Designing a minibinder against a SCO family protein

The target was a SCO family protein from Pseudomonadota, or possibly one domain of it.

Target sequence: MKHAWIARAAALALSALFLAGCGNGHAPWHSTNIDGAMPALQFQMTRVNDGKPVTGKDYRGKVVLLYFGYTHCPDVCPTTLSNINLILEDLGKRKANDIRVLFVTVDPNRDTPAILKSYVAAFAPQIDGLRGTPNQLAIMARRYRVAYNVIPPHDDKPYTVYHSNGVFMFDRTGRVRLVTMNTDNTKGVASDLNRLLAE

Starting binder, 87 residues: GEKLVLFVSPLVEIPLDKDKIKEFAKELYKEFVKQLKKLGYEPIYPDFEVDDNHYYLEFKNKNSFILIAINKKEKTLRIIRAELVKN

Structure prediction before any mutation:
């Protein structure tokens, strides 16, 4: 190939990615800045709160948090959604009204519309439960590189699901900006959301 | 338990005209296949993925995932490595 410099640049870039210690950006964000690395907010799903089909375009103008989970998740999902509610309370009613949280179920078999609706309502009014066909879910999860698996029943236990814990943050234009793997830093995430709201 | 740790490169401008970005992505993909295979990574797809604004080059091994995102509209490149780490 004519571009030997590409091979050298690729080798250098890969070497930098395997260096220890500095995994988060040193930019002014508390969450991880992933701008430019993920596509815009786009999907086709059913919003269980009112039964309407929704797409990413329905959320333009809002700062959007995107989180994949399911209602039978014993700890991580309810902890994450509880922390998001604390963050929204910290921001205050006016600012929280410009935020929507999309909770996408990865287990639509057990998360019927009624179950998912009741679940998200227990945490905050800004949370929309999103449910889709297997194909709609697969497309959306693939788009944001979210892994999930169904572990079949064994030893008389029901099936289980695991998934990625990331919460993606999109600005008002639907551009992905940030991801956090840890909503326990409620002040840091609130600060980041304040900045996105002000743009 | 296990948690996902992200390592994110700086955002890099690609110093090429817009009409050359596709060939750049193809050449970069071939090079990453060679280099990442030495580190035990395999490509997720036989060719790179395209959406409206991006080419995506994706690789995985047992515990790790690498995404190279080339934004063809803005002519930028960013690399993310995601790794499962035991607490």

The site on the target combined a hydrophobic N-terminal helix, a loop running from Thr32 to Met38, Met181, and the positive charges of Arg142, Arg145 and Arg175. All structures and changes in binding described here were computed, and none was checked by experiment. Each mutant was compared with the parent sequence, the best design up to that point, and every substitution was in the binder.

1. With Tyr41Arg and Leu67Phe, predicted affinity fell sharply. In the parent sequence, loop residue Tyr41 lay against target Phe18, and Leu67 in strand 3 met target Met38 and Arg145. The mutant could not be placed reliably on the target. A charge beside Phe18 or a bulky ring at position 67 may have been responsible.

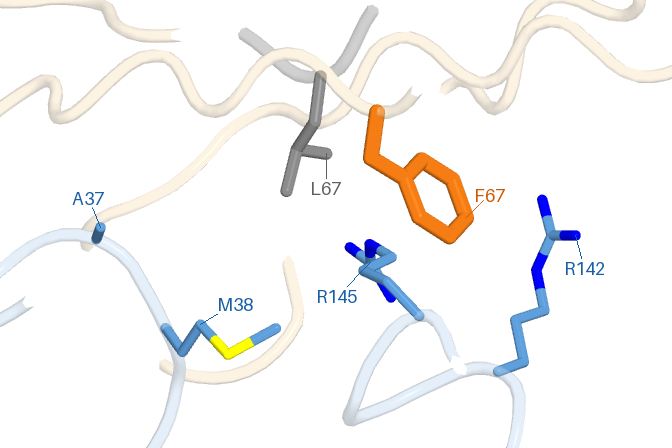
The binder's Leu67Phe is shown near target Met38 and Arg145, with the old side chain gray, the new one orange and target residues blue. In every panel, a dashed line is a polar contact in that particular model; the discussion ignores those that don't recur across predictions.

2. Phe24His with Ile79Tyr was predicted to bind more weakly. In helix 1, histidine kept phenylalanine's contact with target Trp5 but lost Ile6, perhaps because it is smaller and more polar. Tyr79 in strand 4 stayed against target Leu17 and added hydrogen bonds to the backbone of Ala16 and Leu17. These evidently did not offset the losses, which included binder Phe65 leaving target Arg145.

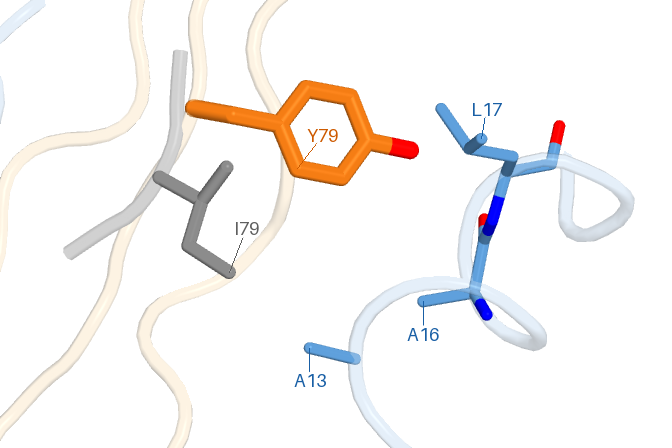
Ile79Tyr is shown with target Ala13, Ala16 and Leu17.

3. Glu31Pro and Arg81Phe made the modelled interface deteriorate severely. Glu31 had rested against target Ala7, while Arg81 in strand 4 had touched target Phe18 and hydrogen-bonded to the Leu17 backbone. No dependable binding arrangement emerged. Proline lacks the amide hydrogen a helix needs, so it may have disrupted helix 1, though its effect was not isolated.

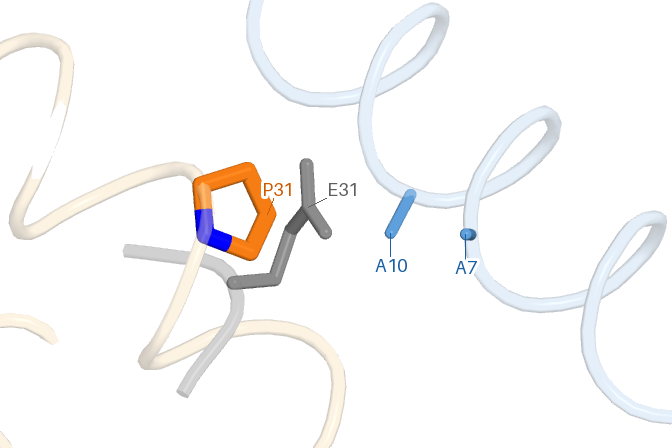
Glu31Pro is shown with target Ala7 and Ala10.

4. Predicted affinity decreased greatly with Ser9Thr and Arg78Tyr. Loop residue Ser9 had only grazed target Leu17. Arg78 in strand 4 had lain along target Ile34 and Ala37 and hydrogen-bonded to the Asp35 backbone. The mutant's placement was uncertain, but a rigid ring would plausibly struggle to reproduce arginine's long, flexible reach.

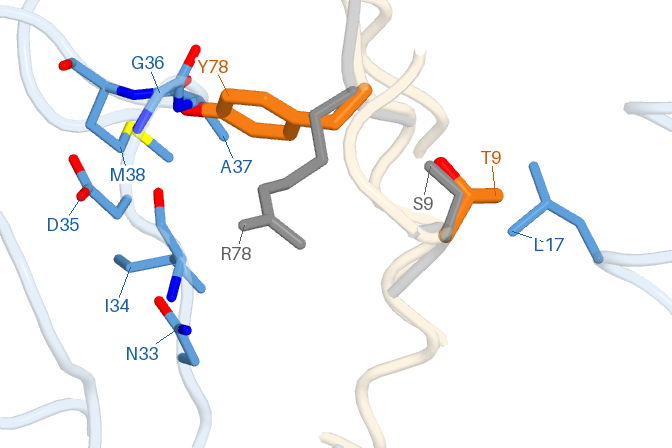
Arg78Tyr and Ser9Thr are shown near target Leu17, Ile34, Asp35 and Ala37, with the mutant laid onto the earlier design's pose.

5. The mutant carrying Val8Asp and Leu28Ala was predicted to bind far more weakly. Val8 in strand 1 had contacted target Thr32, and Leu28 in helix 1 had brushed target Ile6 and Ala10. No credible complex was obtained. Burying aspartate's charge could have been costly, and shortening the leucine could have left a cavity.

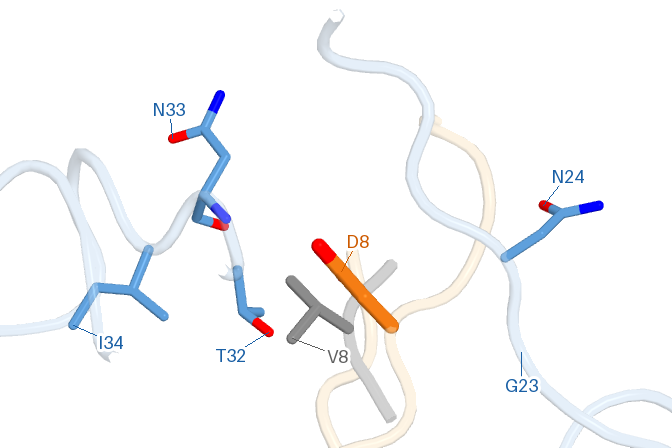
Val8Asp is shown with target Thr32, Asn33 and Ile34.

6. Leu67Arg together with Arg81Lys brought a steep fall in predicted affinity and left no reliable model of the complex. The first substitution put a positive charge where leucine had met target Met38 and Arg145, inviting repulsion. The second kept the charge near target Leu17 and Phe18. Both replacements of Leu67 had now fared badly, suggesting a preference for a compact aliphatic side chain, although neither was tested alone.

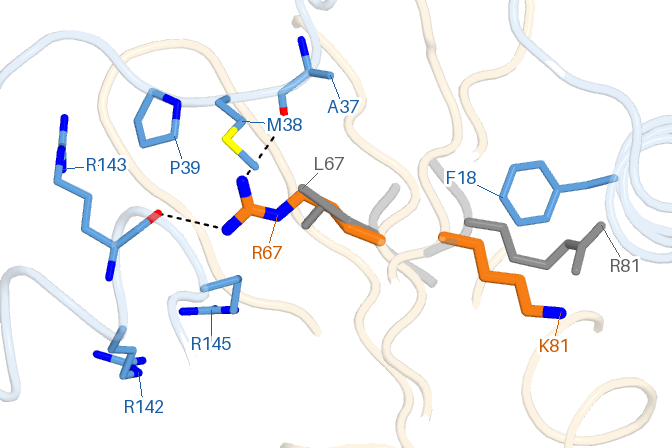
Leu67Arg and Arg81Lys are shown near target Phe18, Met38 and Arg145.

7. The modelled interface deteriorated with Glu27Ala and Gln35Phe, both in helix 1. Glu27 had hydrogen-bonded to target His3 and touched Ile6, whereas alanine merely skimmed Ala7. Position 35 moved from target Leu14 to Ser15, a less natural partner for a phenyl ring. The binder also shifted, separating its Leu67 from target Met38 and its Ile79 from target Leu17.

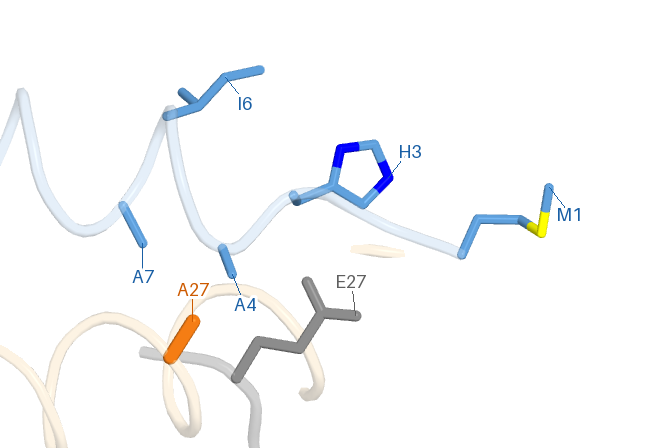
Glu27Ala is shown with target His3, Ile6 and Ala7.

8. With Glu49Asp and Tyr56Phe, predicted affinity rose. The shorter acid at loop position 49 kept the salt bridges to target Arg142 and Arg145, and the ring at position 56 in strand 2 still lay against Arg145. These unchanged contacts did not explain the gain. Both substitutions entered the parent sequence.

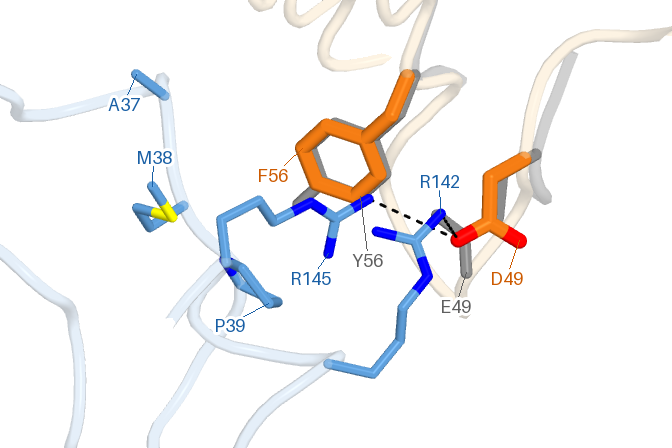
Tyr56Phe and Glu49Asp are shown near target Arg142 and Arg145.

9. Leu11Phe plus Leu39Phe caused a large decrease in predicted affinity. Loop residue Leu11 had been at the fringe of target Asp35, and Leu39 in helix 1 had leaned on target Phe18. The mutant found no trustworthy position on the target. Either ring may have been too bulky, but the cause remained unclear.

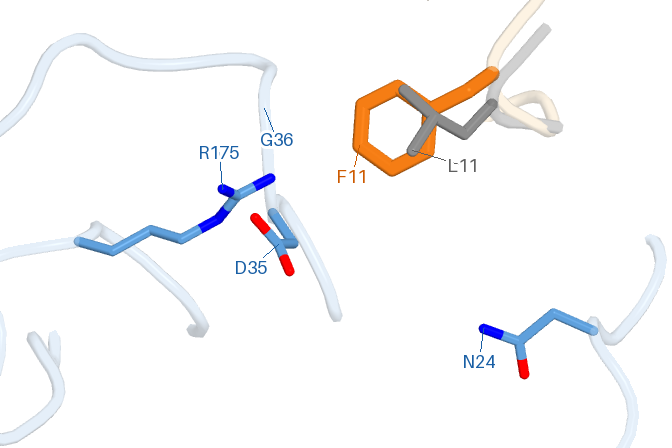
Leu11Phe is shown with target Asp35, Gly36 and Arg175.

10. The modelled interface improved with Leu16Glu and His54Phe. At loop position 16, leucine's contact with target Trp5 gave way to no consistent contact. In strand 2, however, Phe54 settled against target Gly36, Ala37, Met38 and Pro39, a stretch that histidine had scarcely reached. A nonpolar ring suits such a surface and probably helped, although the substitutions were not separated. Both were carried forward.

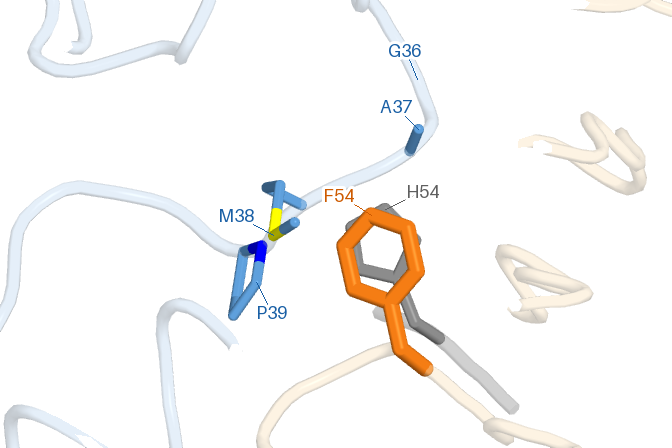
His54Phe is shown with target Gly36, Ala37, Met38 and Pro39.

11. Phe7His and Val8Thr, neighbors in strand 1, increased predicted affinity. His7 rested against target Ala20, where phenylalanine had only brushed Leu17 and Gly21. Thr8, like valine in this parent sequence, lightly touched target Thr32 and Asn33. Unlike the earlier aspartate, it was uncharged and kept valine's branched shape. The binder shifted, so its Val50 and Asp51 engaged target Arg142 in place of Tyr45 and Glu58, and this rearrangement may have contributed. The pair was kept.

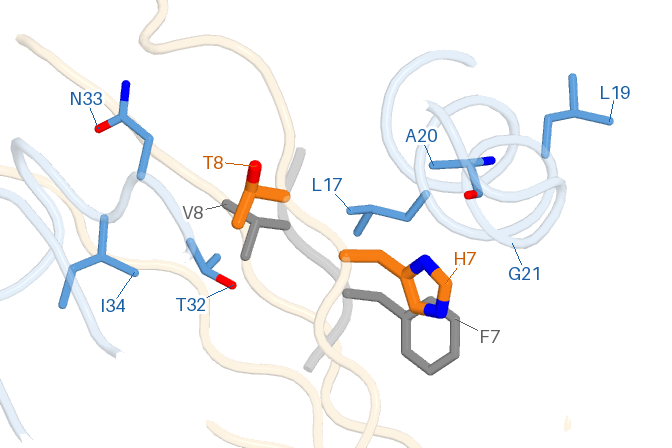
Val8Thr and Phe7His are shown near target Leu17, Ala20, Thr32 and Asn33.

12. Predicted affinity fell with Leu4Tyr and Arg78Thr. Leu4 in strand 1 had fitted against target Val161, Tyr162 and Met181, but tyrosine retained only a glancing contact with Met181. Thr78 kept target Ala37 while losing Asn33, Ile34 and the hydrogen bond to the Asp35 backbone. Threonine was presumably too short to span that loop, though either substitution could have done the damage.

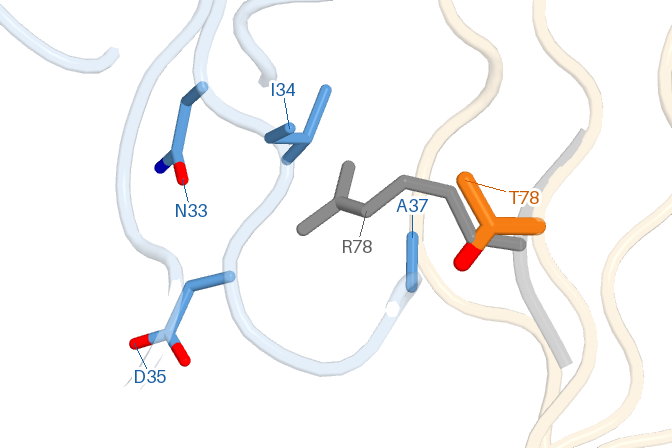
Arg78Thr is shown with target Asn33, Ile34, Asp35 and Ala37.

13. Glu2Lys with Tyr41Met was predicted to bind much more weakly. Position 2 in strand 1 had no lasting target contact with either charge, and Met41 lost tyrosine's contact with target Phe18. The binder moved, taking its Leu4 and Leu6 off target Met181 and breaking the salt bridge from its Asp49 to target Arg142. These wider losses may have mattered more than the local one.

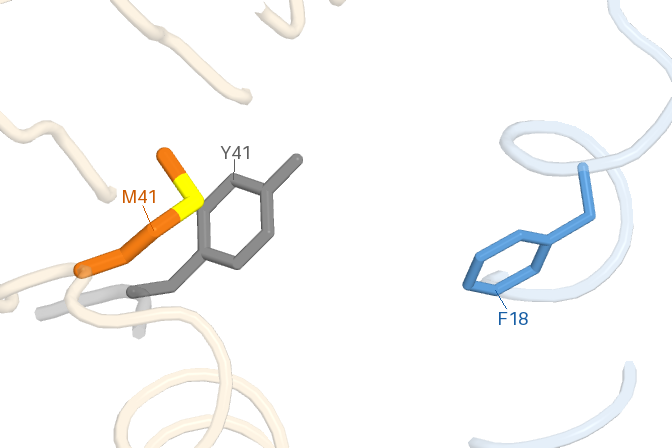
Tyr41Met is shown with target Phe18.

14. Tyr45Glu and Arg81Leu gave a mutant predicted to bind more tightly. Loop residue Tyr45 had by then only skirted target Arg145 and Tyr159, and glutamate made no persistent contact. Leu81 gave up arginine's backbone hydrogen bond and its contact with target Phe18, but lay against Leu17, a good aliphatic match. Binder Ser9 and Pro10 gained target Ala16, while binder Leu39 and Tyr41 left Phe18, which thus appeared dispensable. Both substitutions were retained.

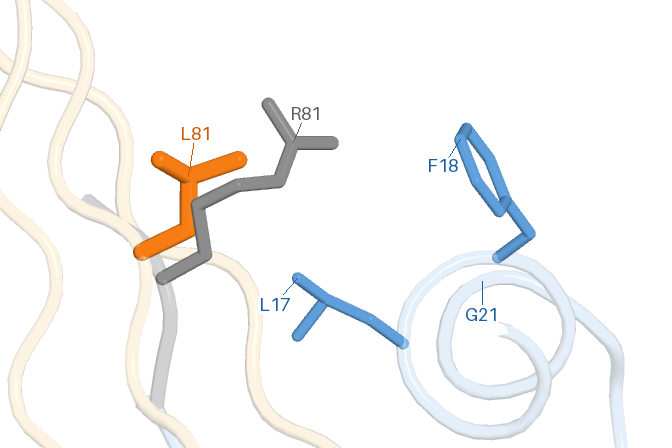
Arg81Leu is shown with target Leu17, Phe18 and Gly21.

15. With Val12Asn and Glu58Lys, the modelled interface deteriorated drastically. Loop residue Val12 had made no regular target contact, whereas Glu58 in strand 2 had formed a salt bridge with target Arg145. No reliable complex was predicted. Turning that attraction into repulsion was the likelier cause, though asparagine may also have disturbed the loop.

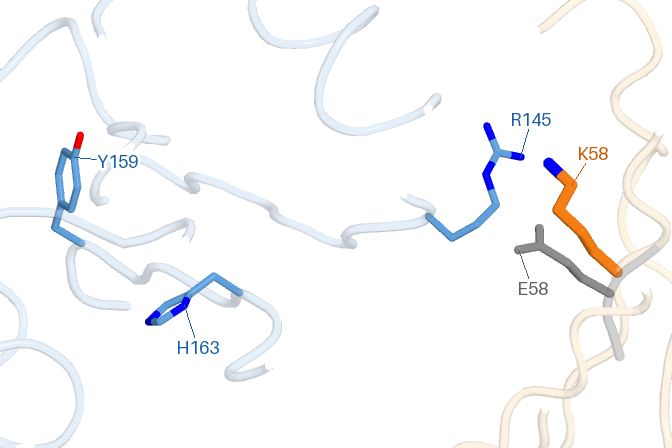
Glu58Lys is shown with target Arg145, Tyr159 and His163.

The best design was mutant 14, which carried Phe7His, Val8Thr, Leu16Glu, Tyr45Glu, Glu49Asp, His54Phe, Tyr56Phe and Arg81Leu. Its predicted affinity was far higher than that of the starting binder, and its interface was modelled with confidence.

Final sequence: GEKLVLHTSPLVEIPEDKDKIKEFAKELYKEFVKQLKKLGYEPIEPDFDVDDNFYFLEFKNKNSFILIAINKKEKTLRIILAELVKN

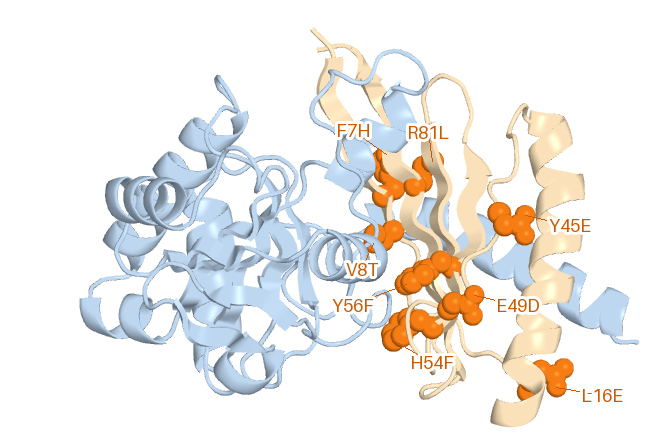
The whole final complex is shown with the target pale blue, the binder pale orange and side chains that differ from the start as orange spheres.

Although no substitution was tested alone, the predictions favored nonpolar coverage of the target's N-terminal helix, supplied by binder Phe24, Leu28, Phe32, Ile79 and Leu81. Binder Leu4 and Leu6 similarly covered target Tyr162 and Met181. The target loop from Asn33 to Pro39 suited a nonpolar ring at binder position 54, a long arginine at 78 reaching the Asp35 backbone, and a small, uncharged residue at 8, where threonine finally hydrogen-bonded to the Asn33 backbone.

Facing the target's arginines, the predictions favored acids. In the final model, binder Asp47 rather than Asp49 bridged Arg142 and Arg145, while Asp51 paired with Arg143, Glu58 with Arg145 and Glu74 with Arg175. They argued against positive charge at binder positions 58 and 67, aromatic rings at 4, 67 and 78, a short side chain at 78, aspartate at 8 and proline within helix 1.